# Fitting a minibinder to the loops of an NlpC/P60 domain

A phenylalanine on a loop, right beside an aspartate, marks this site on an NlpC/P60 domain-containing protein from Flavobacteriales. A second stretch of the target repeats the pairing of ring and acid, with two tyrosines followed by two aspartates.

Target sequence: MDSASKFLYVKLINDIVPHWYDTTWDFNGHTNIPNEGDIACGYFVSTTLKHLGFNLNRYKMAQQAGLIAAQVLQSKDELKRFSNLSFETLKQKLNSVYADGIYFVGLDNHVGYILIKDKELYFLHSSYYDDKVMIEPAETSPCFSSSFYVFAEITTNKDLIKKWILNTRLEIPVS

Starting minibinder, with 65 residues and three helices: MTRLEKKEIGYKEQSIAFLKKILGAKAHETEMYLKEGNLERAKRASDDFILVYIKLKEKIKEENQ

Here is the predicted structure of the unmutated complex.
């Protein structure tokens, strides 16, 4: 992991996200302040990315379906999409194409971050099942079970990191 | 607008499949908060369960007409 990728990882996981743990989930939650109010799944991702320093509209990104939200971060041609796979098969495919790092994941009705560490998948999200921002093994998360998955690279995404450094606006794609 | 009124608007647009997931989640949260002794949050989760149940029943009725 190069210096910029490592810095992005550390800033998100060590500096920002720990303040958000236990912030309660609500379907319409859009708080900008950890543990004050509630935060929905889409807003947890878009808000923490904005706090990380990405130039984006956290409201517009949070209101998109997972496939469109993923395209804020990575071009459609570079996204990885999977349907109707067991967790075991999904994990094997992800480990064959992705290094350790942080990824955006879009699901049927949910979004969050996947952390890949030592080939293990950890789901960092605002959980509608446990009513809070949390990180948990993806394999046993009730919220991670889905028929559709889309992944966008974050810490391993050189174009995105360039946009982060240059403060380039991340746009909502037009179809 | 109250918390429940905001949730009613959001839930109205959701699929039957997702509402079933949320219904189960709110039952789980009610039990979780009761075990923690957090009666305020347990009541909040229980209120949400009832709202989701009503919306789910309405959507099922609409799709059967």
């Amino acid at each position: 992991m190069d210096s910029a990728s490592k810095f992005l990882y550390v800033k998100l996981i060590n500096d920002i996200v720990p303040h958000w743990y236990d912030t309660t989930w609500d379907f319409n939650g859009h708080t900008n302040i950890p543990n004050e109010g509630d935060i929905a799944c889409g807003y947890f991702v878009s808000t923490t990315l904005k706090h990380l320093g990405f130039n984006l509209n956290r409201y517009k990104m949070a209101q998109q379906a997972g496939l469109i939200a993923a395209q804020v971060l990575q071009s459609k041609d570079e996204l990885k999409r999977f349907s109707n796979l067991s967790f075991e098969t999904l994990k094997q495919k992800l480990n064959s194409v992705y290094a350790d790092g942080i990824y955006f994941v879009g699901l049927d009705n949910h979004v969050g971050y996947i952390l890949i560490k030592d080939k293990e998948l950890y789901f960092l999200h605002s959980s509608y099942y446990d009513d809070k921002v949390m990180i948990e093994p993806a394999e046993t998360s009730p919220c991670f079970s889905s028929s559709f998955y889309v992944f966008a690279e974050i810490t391993t995404n050189k174009d995105l990191i360039k946009k982060w450094i240059l403060n380039t606006r991340l746009e909502i794609p037009v179809s | 607008m109250t918390r429940l009124e905001k949730k009613e608007i959001g839930y109205k647009e959701q699929s039957i499949a997702f509402l079933k997931k949320i219904l189960g989640a709110k039952a789980h949260e009610t039990e979780m908060y009761l075990k923690e002794g957090n009666l305020e949050r347990a009541k909040r989760a229980s209120d949400d369960f009832i709202l989701v149940y009503i919306k789910l029943k309405e959507k099922i009725k609409e799709e059967n007409q």

All structures here, and all gains, losses and neutral effects, are computed estimates rather than measurements. Each variant is made from the best design so far, the incumbent, and compared with it.

## The aromatic residues and their acidic neighbours

What happens when binder Tyr11, on helix 1, is swapped to Ile?

Result: A predicted gain, and this variant becomes the incumbent. Both side chains rest against target Phe27, so the benefit may come from adjustments nearby. Binder Ile22 now reaches that ring as binder Phe18 leaves it, binder Arg3 pairs with target Asp38, and binder Arg44 hydrogen-bonds to the target's Trp25 backbone.

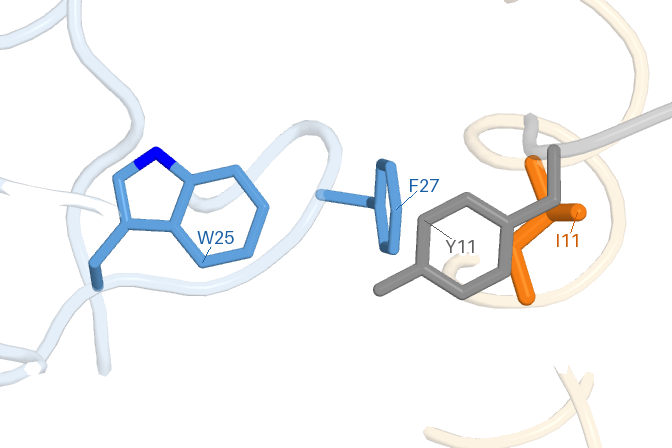
Binder Tyr11 to Ile, with the old side chain gray, the new one orange, and target Trp25 and Phe27 blue. The close-ups each come from a single predicted structure, whose polar contacts are dashed; the discussion ignores those that don't recur across predictions.

How does the binder respond to His28 to Phe on helix 2?

Result: The swap is predicted to be severely damaging. Histidine lies against target Tyr129 and hydrogen-bonds to Asp130, whereas the variant cannot be placed reliably on the target. Phenylalanine keeps a ring but lacks hydrogen-bonding groups, which suggests that the polar contact matters.

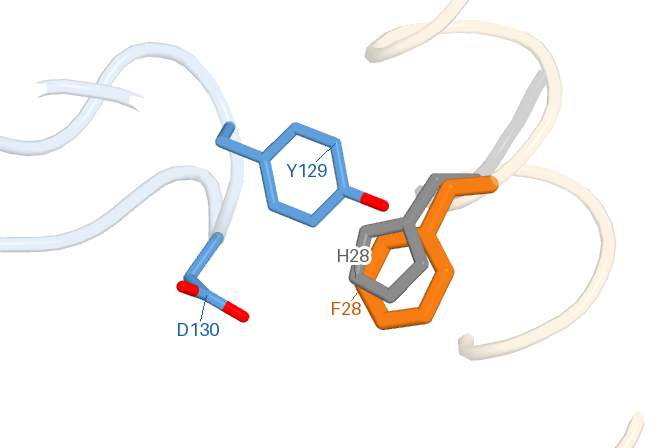
Binder His28 to Phe, beside target Tyr129 and Asp130.

What does Arg44 to Tyr do on the binder's helix 3?

Result: It is predicted to be neutral, and the incumbent keeps arginine. Tyrosine gives up the salt bridges to target Asp26 and Asp38 and the bond to the Trp25 backbone, finding no lasting partner. A new salt bridge between binder Arg41 and target Asp131 may compensate.

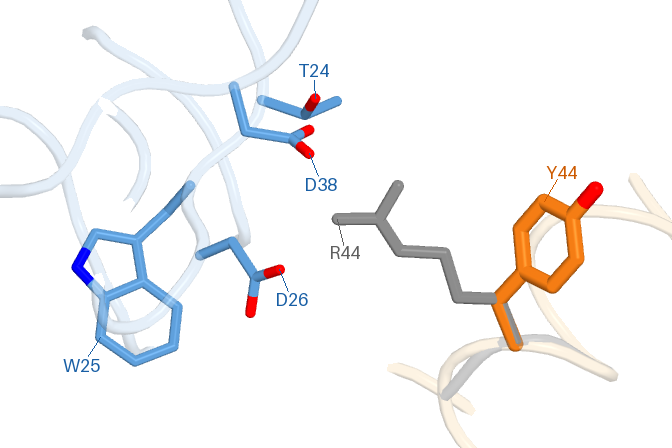
Binder Arg44 to Tyr, with target Trp25, Asp26 and Asp38.

Binder Glu29, on helix 2, sits against the similarly charged target Asp131. What follows from Glu29 to Tyr?

Result: A predicted loss. Tyrosine removes the like-charge pairing, touches the target from Tyr128 through Asp131, and bonds to the Tyr128 backbone. However, binder Ala25 loses target Tyr128, and binder Arg44 loses its bond to target Trp25. The bulky ring may make its contacts at the expense of the surrounding fit.

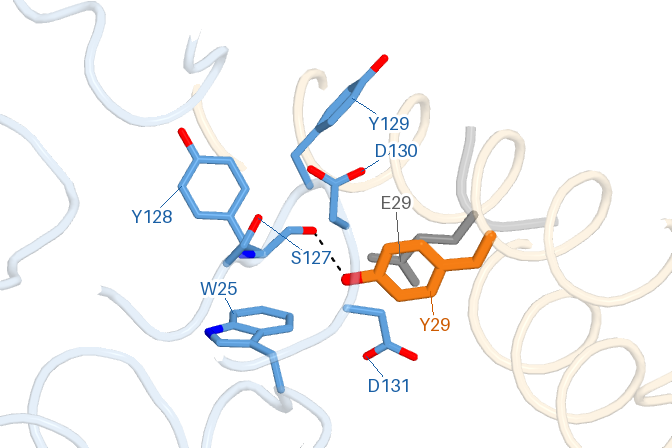
Binder Glu29 to Tyr, alongside target Tyr128 through Asp131.

How do Ile11 to Trp and Arg44 to Glu fare together in the binder?

Result: The pair is expected to hurt badly. Tryptophan touches target Trp25 as well as Phe27, but binder Ile22 loses its contact with the latter. Glutamate keeps none of arginine's interactions and may be repelled by target Asp26 and Asp38. Neither swap can be blamed alone.

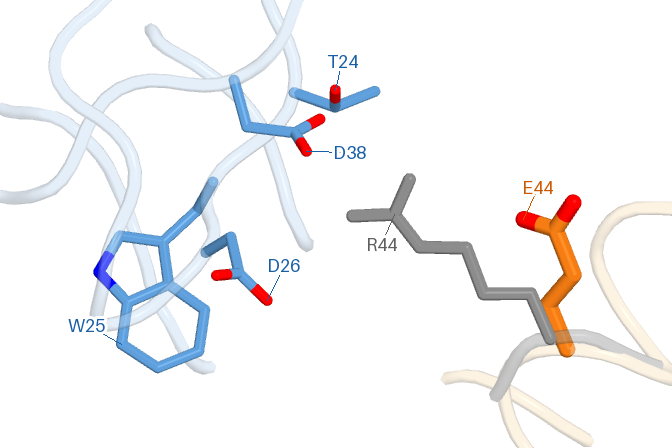
Binder Arg44 to Glu, with target Trp25, Asp26 and Asp38.

## Around the target's Asp26 loop

What is the effect of Lys7 to Asn on the binder's helix 1?

Result: The swap is predicted to be beneficial and is carried forward. Lysine's salt bridge with target Asp26 gives way to a hydrogen bond, and asparagine also nestles against target Phe27. The shorter side chain seems to suit both the acid and the adjacent ring, even though binder Arg3 loses its bridge to target Asp38.

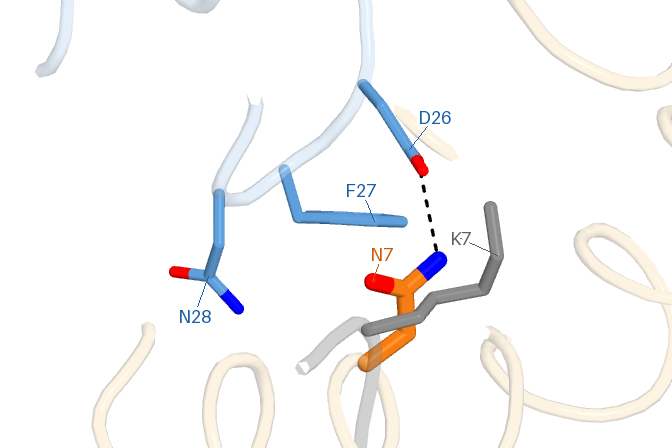
Binder Lys7 to Asn, beside target Asp26, Phe27 and Asn28.

What if the binder takes Lys26 to Gln on helix 2 and Asp48 to Ser on helix 3?

Result: A large predicted loss. Lysine only grazes target Trp25 and Asp131, and aspartate sits near the negative charge of target Asp26, so both look dispensable. Yet the variant has no dependable binding arrangement. The old contacts do not explain why, and the two effects cannot be separated.

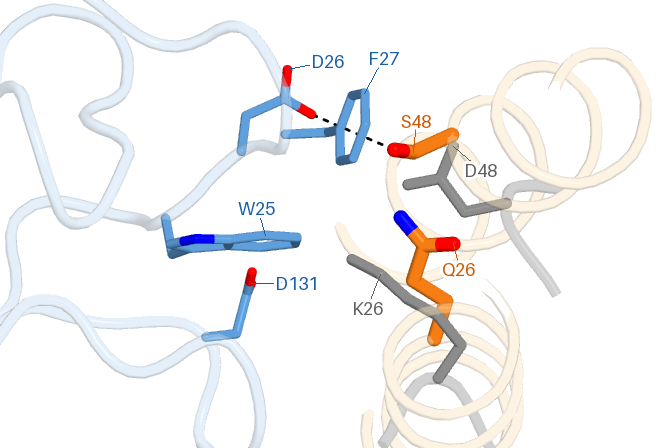
Binder Lys26 to Gln and Asp48 to Ser, with target Trp25, Asp26, Phe27 and Asp131.

What comes of pairing binder Asn7 to Met with Ser15 to Leu, in the loop after helix 1?

Result: This combination is predicted to be strongly deleterious, and its position on the target is uncertain. Methionine lacks the amide that bonds to target Asp26, while leucine adds bulk where serine just brushes target Asn109. Either change, or both, could be responsible.

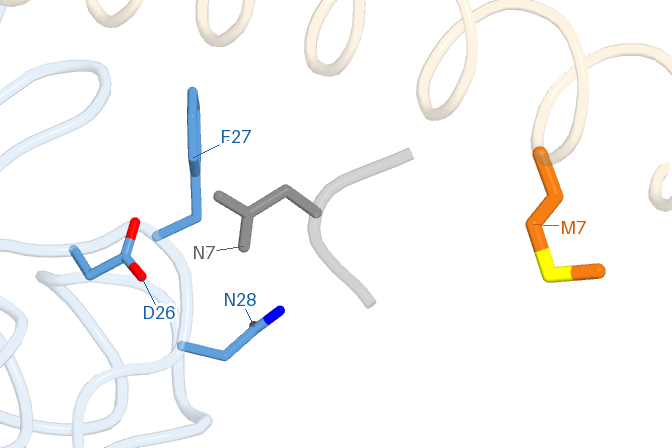
Binder Asn7 to Met, overlaid on the incumbent's pose near target Asp26, Phe27 and Asn28.

## Target Asp131 and Thr24

How does Tyr33 to Leu, on the binder's helix 2, compare with the incumbent?

Result: It is predicted to be highly damaging. Tyrosine both leans on target Asp131 and hydrogen-bonds to it, while leucine makes no persistent contact. The bond from binder His28 to target Asp130 also disappears, suggesting that tyrosine helps seat this part of the helix.

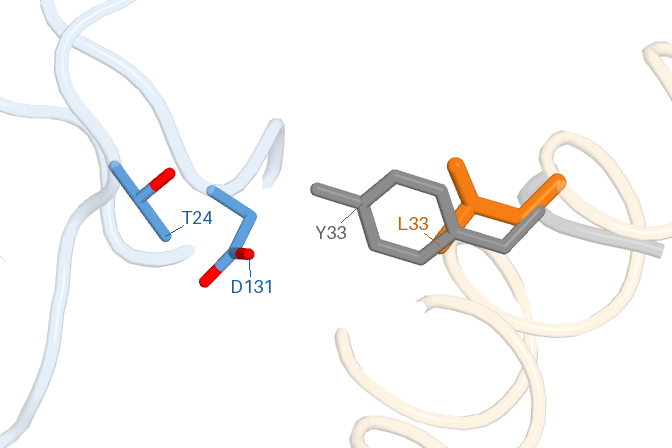
Binder Tyr33 to Leu, with target Thr24 and Asp131.

And binder Tyr33 to His, together with Gln14 to Ser in the loop?

Result: The predicted loss is large. Histidine keeps a hydrogen bond to target Asp131 but not the packing, and serine loses glutamine's faint touch on target Asn109. A hydrogen bond alone may be insufficient at position 33, although the second swap leaves that open.

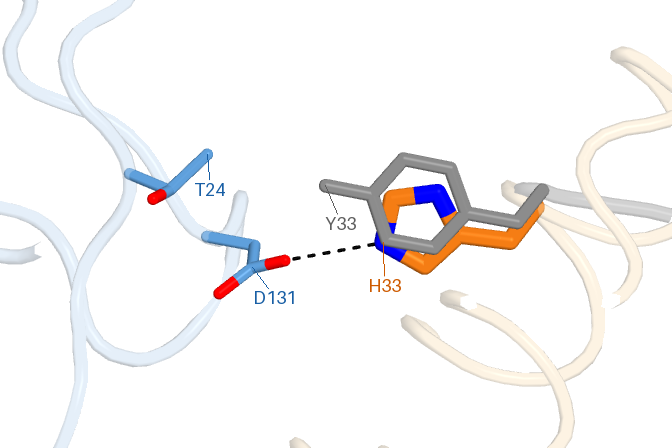
Binder Tyr33 to His, with target Thr24 and Asp131.

What happens with Arg41 to Val on the binder's helix 3?

Result: This is expected to hurt greatly. Arginine lies along target Thr24, hydrogen-bonds to it, and forms a salt bridge with target Asp38. Valine keeps none of these contacts, presumably because it has neither the reach nor the charge.

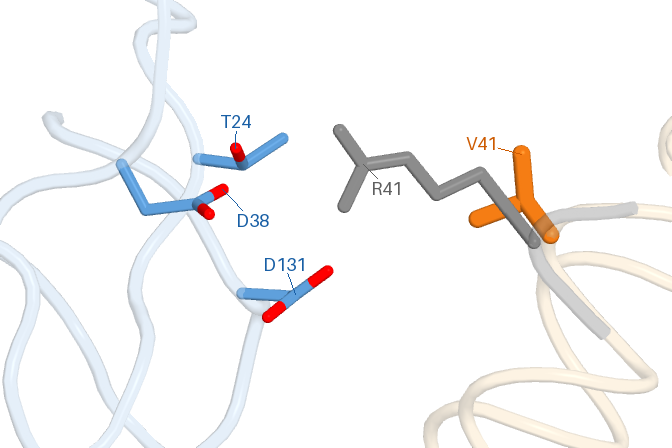
Binder Arg41 to Val, near target Thr24, Asp38 and Asp131.

Returning to binder position 29, what does Glu29 to Gln do?

Result: The swap is predicted to be advantageous and joins the incumbent. Glutamine stays against target Asp131 without a negative charge and hydrogen-bonds to the target backbone at Tyr128 and Tyr129. Since tyrosine also removes the charge yet fares worse, the advantage probably lies in adding a hydrogen-bond donor while preserving glutamate's size.

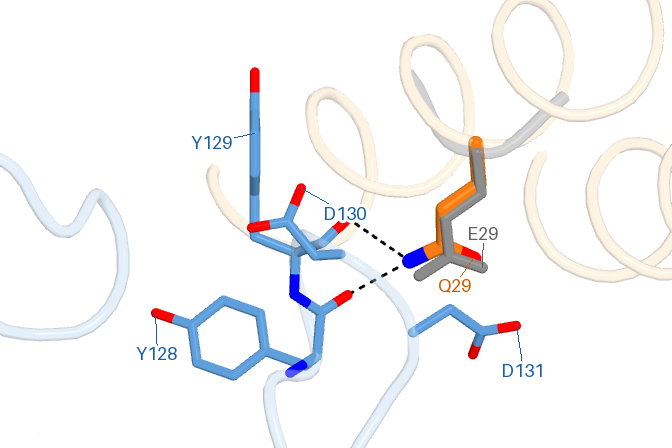
Binder Glu29 to Gln, alongside target Tyr128 through Asp131.

## Target Trp25 and its surroundings

How does the binder fare with Arg44 to Lys?

Result: A predicted loss. Lysine only skims target Asp38, replacing neither arginine's salt bridges nor its bond to the target's Trp25 backbone. Binder Arg3 and Arg41 also lose their bridges to target Asp26 and Asp38, respectively. Because tyrosine is tolerated here, this wider disturbance may matter more than the loss of arginine's own contacts.

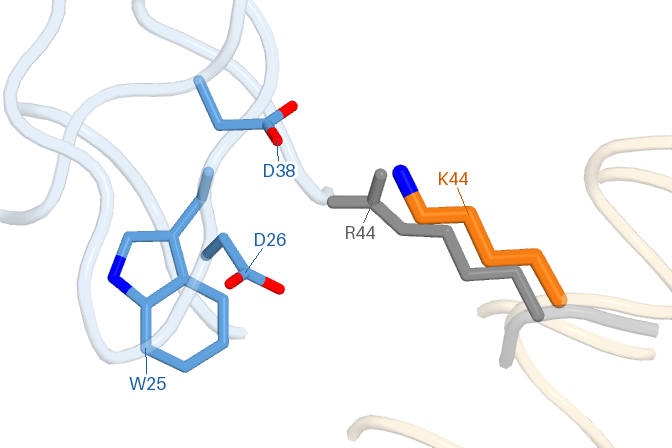
Binder Arg44 to Lys, with target Trp25, Asp26 and Asp38.

What does adding a hydroxyl through Phe18 to Tyr do on the binder's helix 2?

Result: The swap is predicted to be tolerated, with no clear change, so phenylalanine stays. Tyrosine keeps the contact with target Asn109 but not Tyr128, while binder Lys26 gains one with target Phe27. These shifts may roughly cancel.

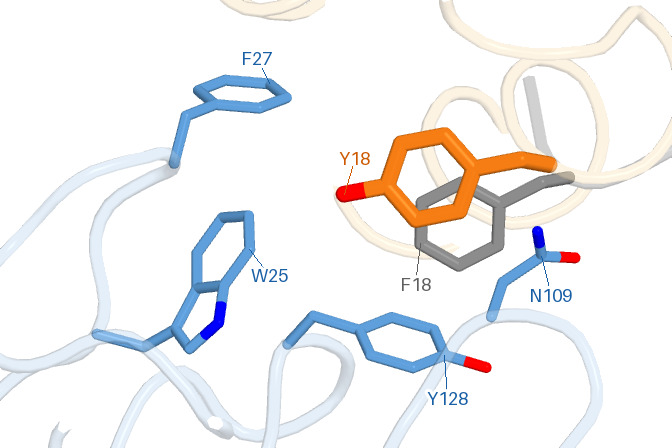
Binder Phe18 to Tyr, among target Trp25, Phe27, Asn109 and Tyr128.

What follows from binder Ile22 to Leu on helix 2 plus Lys55 to Val on helix 3?

Result: Together they are expected to help, and both enter the incumbent. Isoleucine touches target Phe27 and Tyr128; leucine, branching farther from the backbone, touches Trp25 and Tyr128. Binder Gln14 picks up target Phe27 as binder Val52 leaves it. Position 55 has no stable target contact before or after, so repacking around leucine is plausible, but neither swap is tested alone.

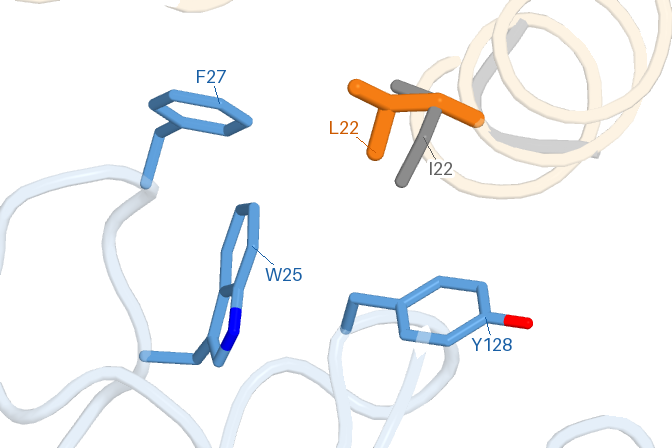
Binder Ile22 to Leu, among target Trp25, Phe27 and Tyr128.

## The binder's helix 1

What is the effect of binder Arg3 to Tyr?

Result: It is predicted to be severely deleterious. Arginine presses against target Asp26 and pairs with its charge, whereas tyrosine scarcely reaches it. Binder Asn7 also loses its contacts with target Asp26, Phe27 and Asn28, suggesting that arginine steadies the helix against this loop.

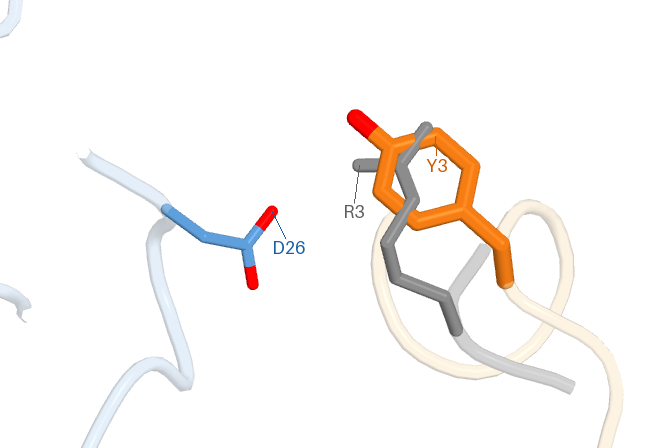
Binder Arg3 to Tyr, beside target Asp26.

What happens when binder Asn7 is swapped to Trp?

Result: The predicted effect is neutral, and asparagine is retained. Tryptophan still hydrogen-bonds to target Asp26 and touches Phe27. It adds packing against target Trp25 and Asp26 but drops the bond to Asn28. Very different sizes appear acceptable here when the side chain serves both acid and ring.

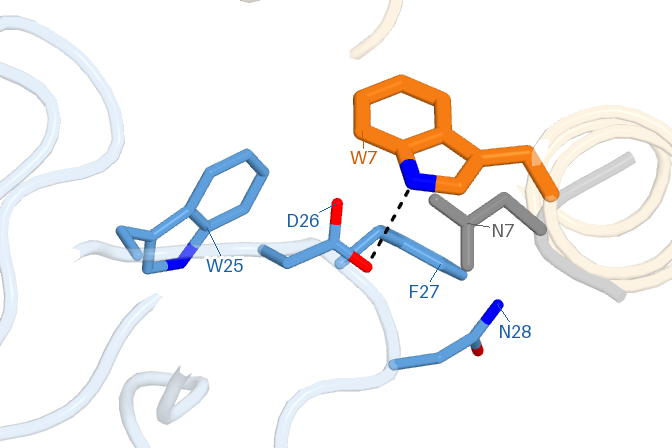
Binder Asn7 to Trp, with target Trp25 through Asn28.

## What this target wants from a binder

The best design carries Lys7 to Asn, Tyr11 to Ile, Ile22 to Leu, Glu29 to Gln and Lys55 to Val. It shows a large predicted gain over the start, and its interface is modelled with confidence.

Final sequence: MTRLEKNEIGIKEQSIAFLKKLLGAKAHQTEMYLKEGNLERAKRASDDFILVYIVLKEKIKEENQ

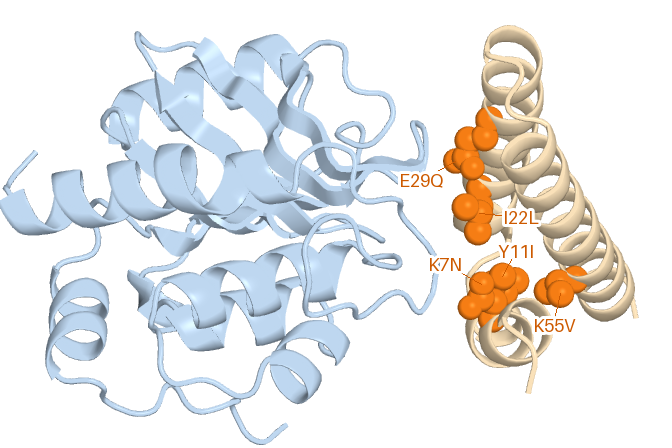
The final complex, with the target pale blue, the binder pale orange, and side chains that differ from the start as orange spheres.

Facing target Thr24, Asp26 and Asp38, the predictions favor arginine's reach and charge at binder positions 3 and 41. Position 44 accepts arginine or tyrosine, but lysine is no substitute. Along target Tyr128 to Asp131, they favor binder side chains that both pack and hydrogen-bond: His28, Gln29 and Tyr33. Position 7 needs the same dual ability, supplied by asparagine or tryptophan.

Against the target's aromatic rings, the favored design uses isoleucine at binder position 11, an aromatic residue at 18, and leucine at 22, the last supported only in company with Val55.

The predictions argue against an acid or a bulky ring at binder position 29, and against purely hydrophobic replacements at 28, 33 and 41. They also caution against adding contacts at one position if doing so unseats its neighbours.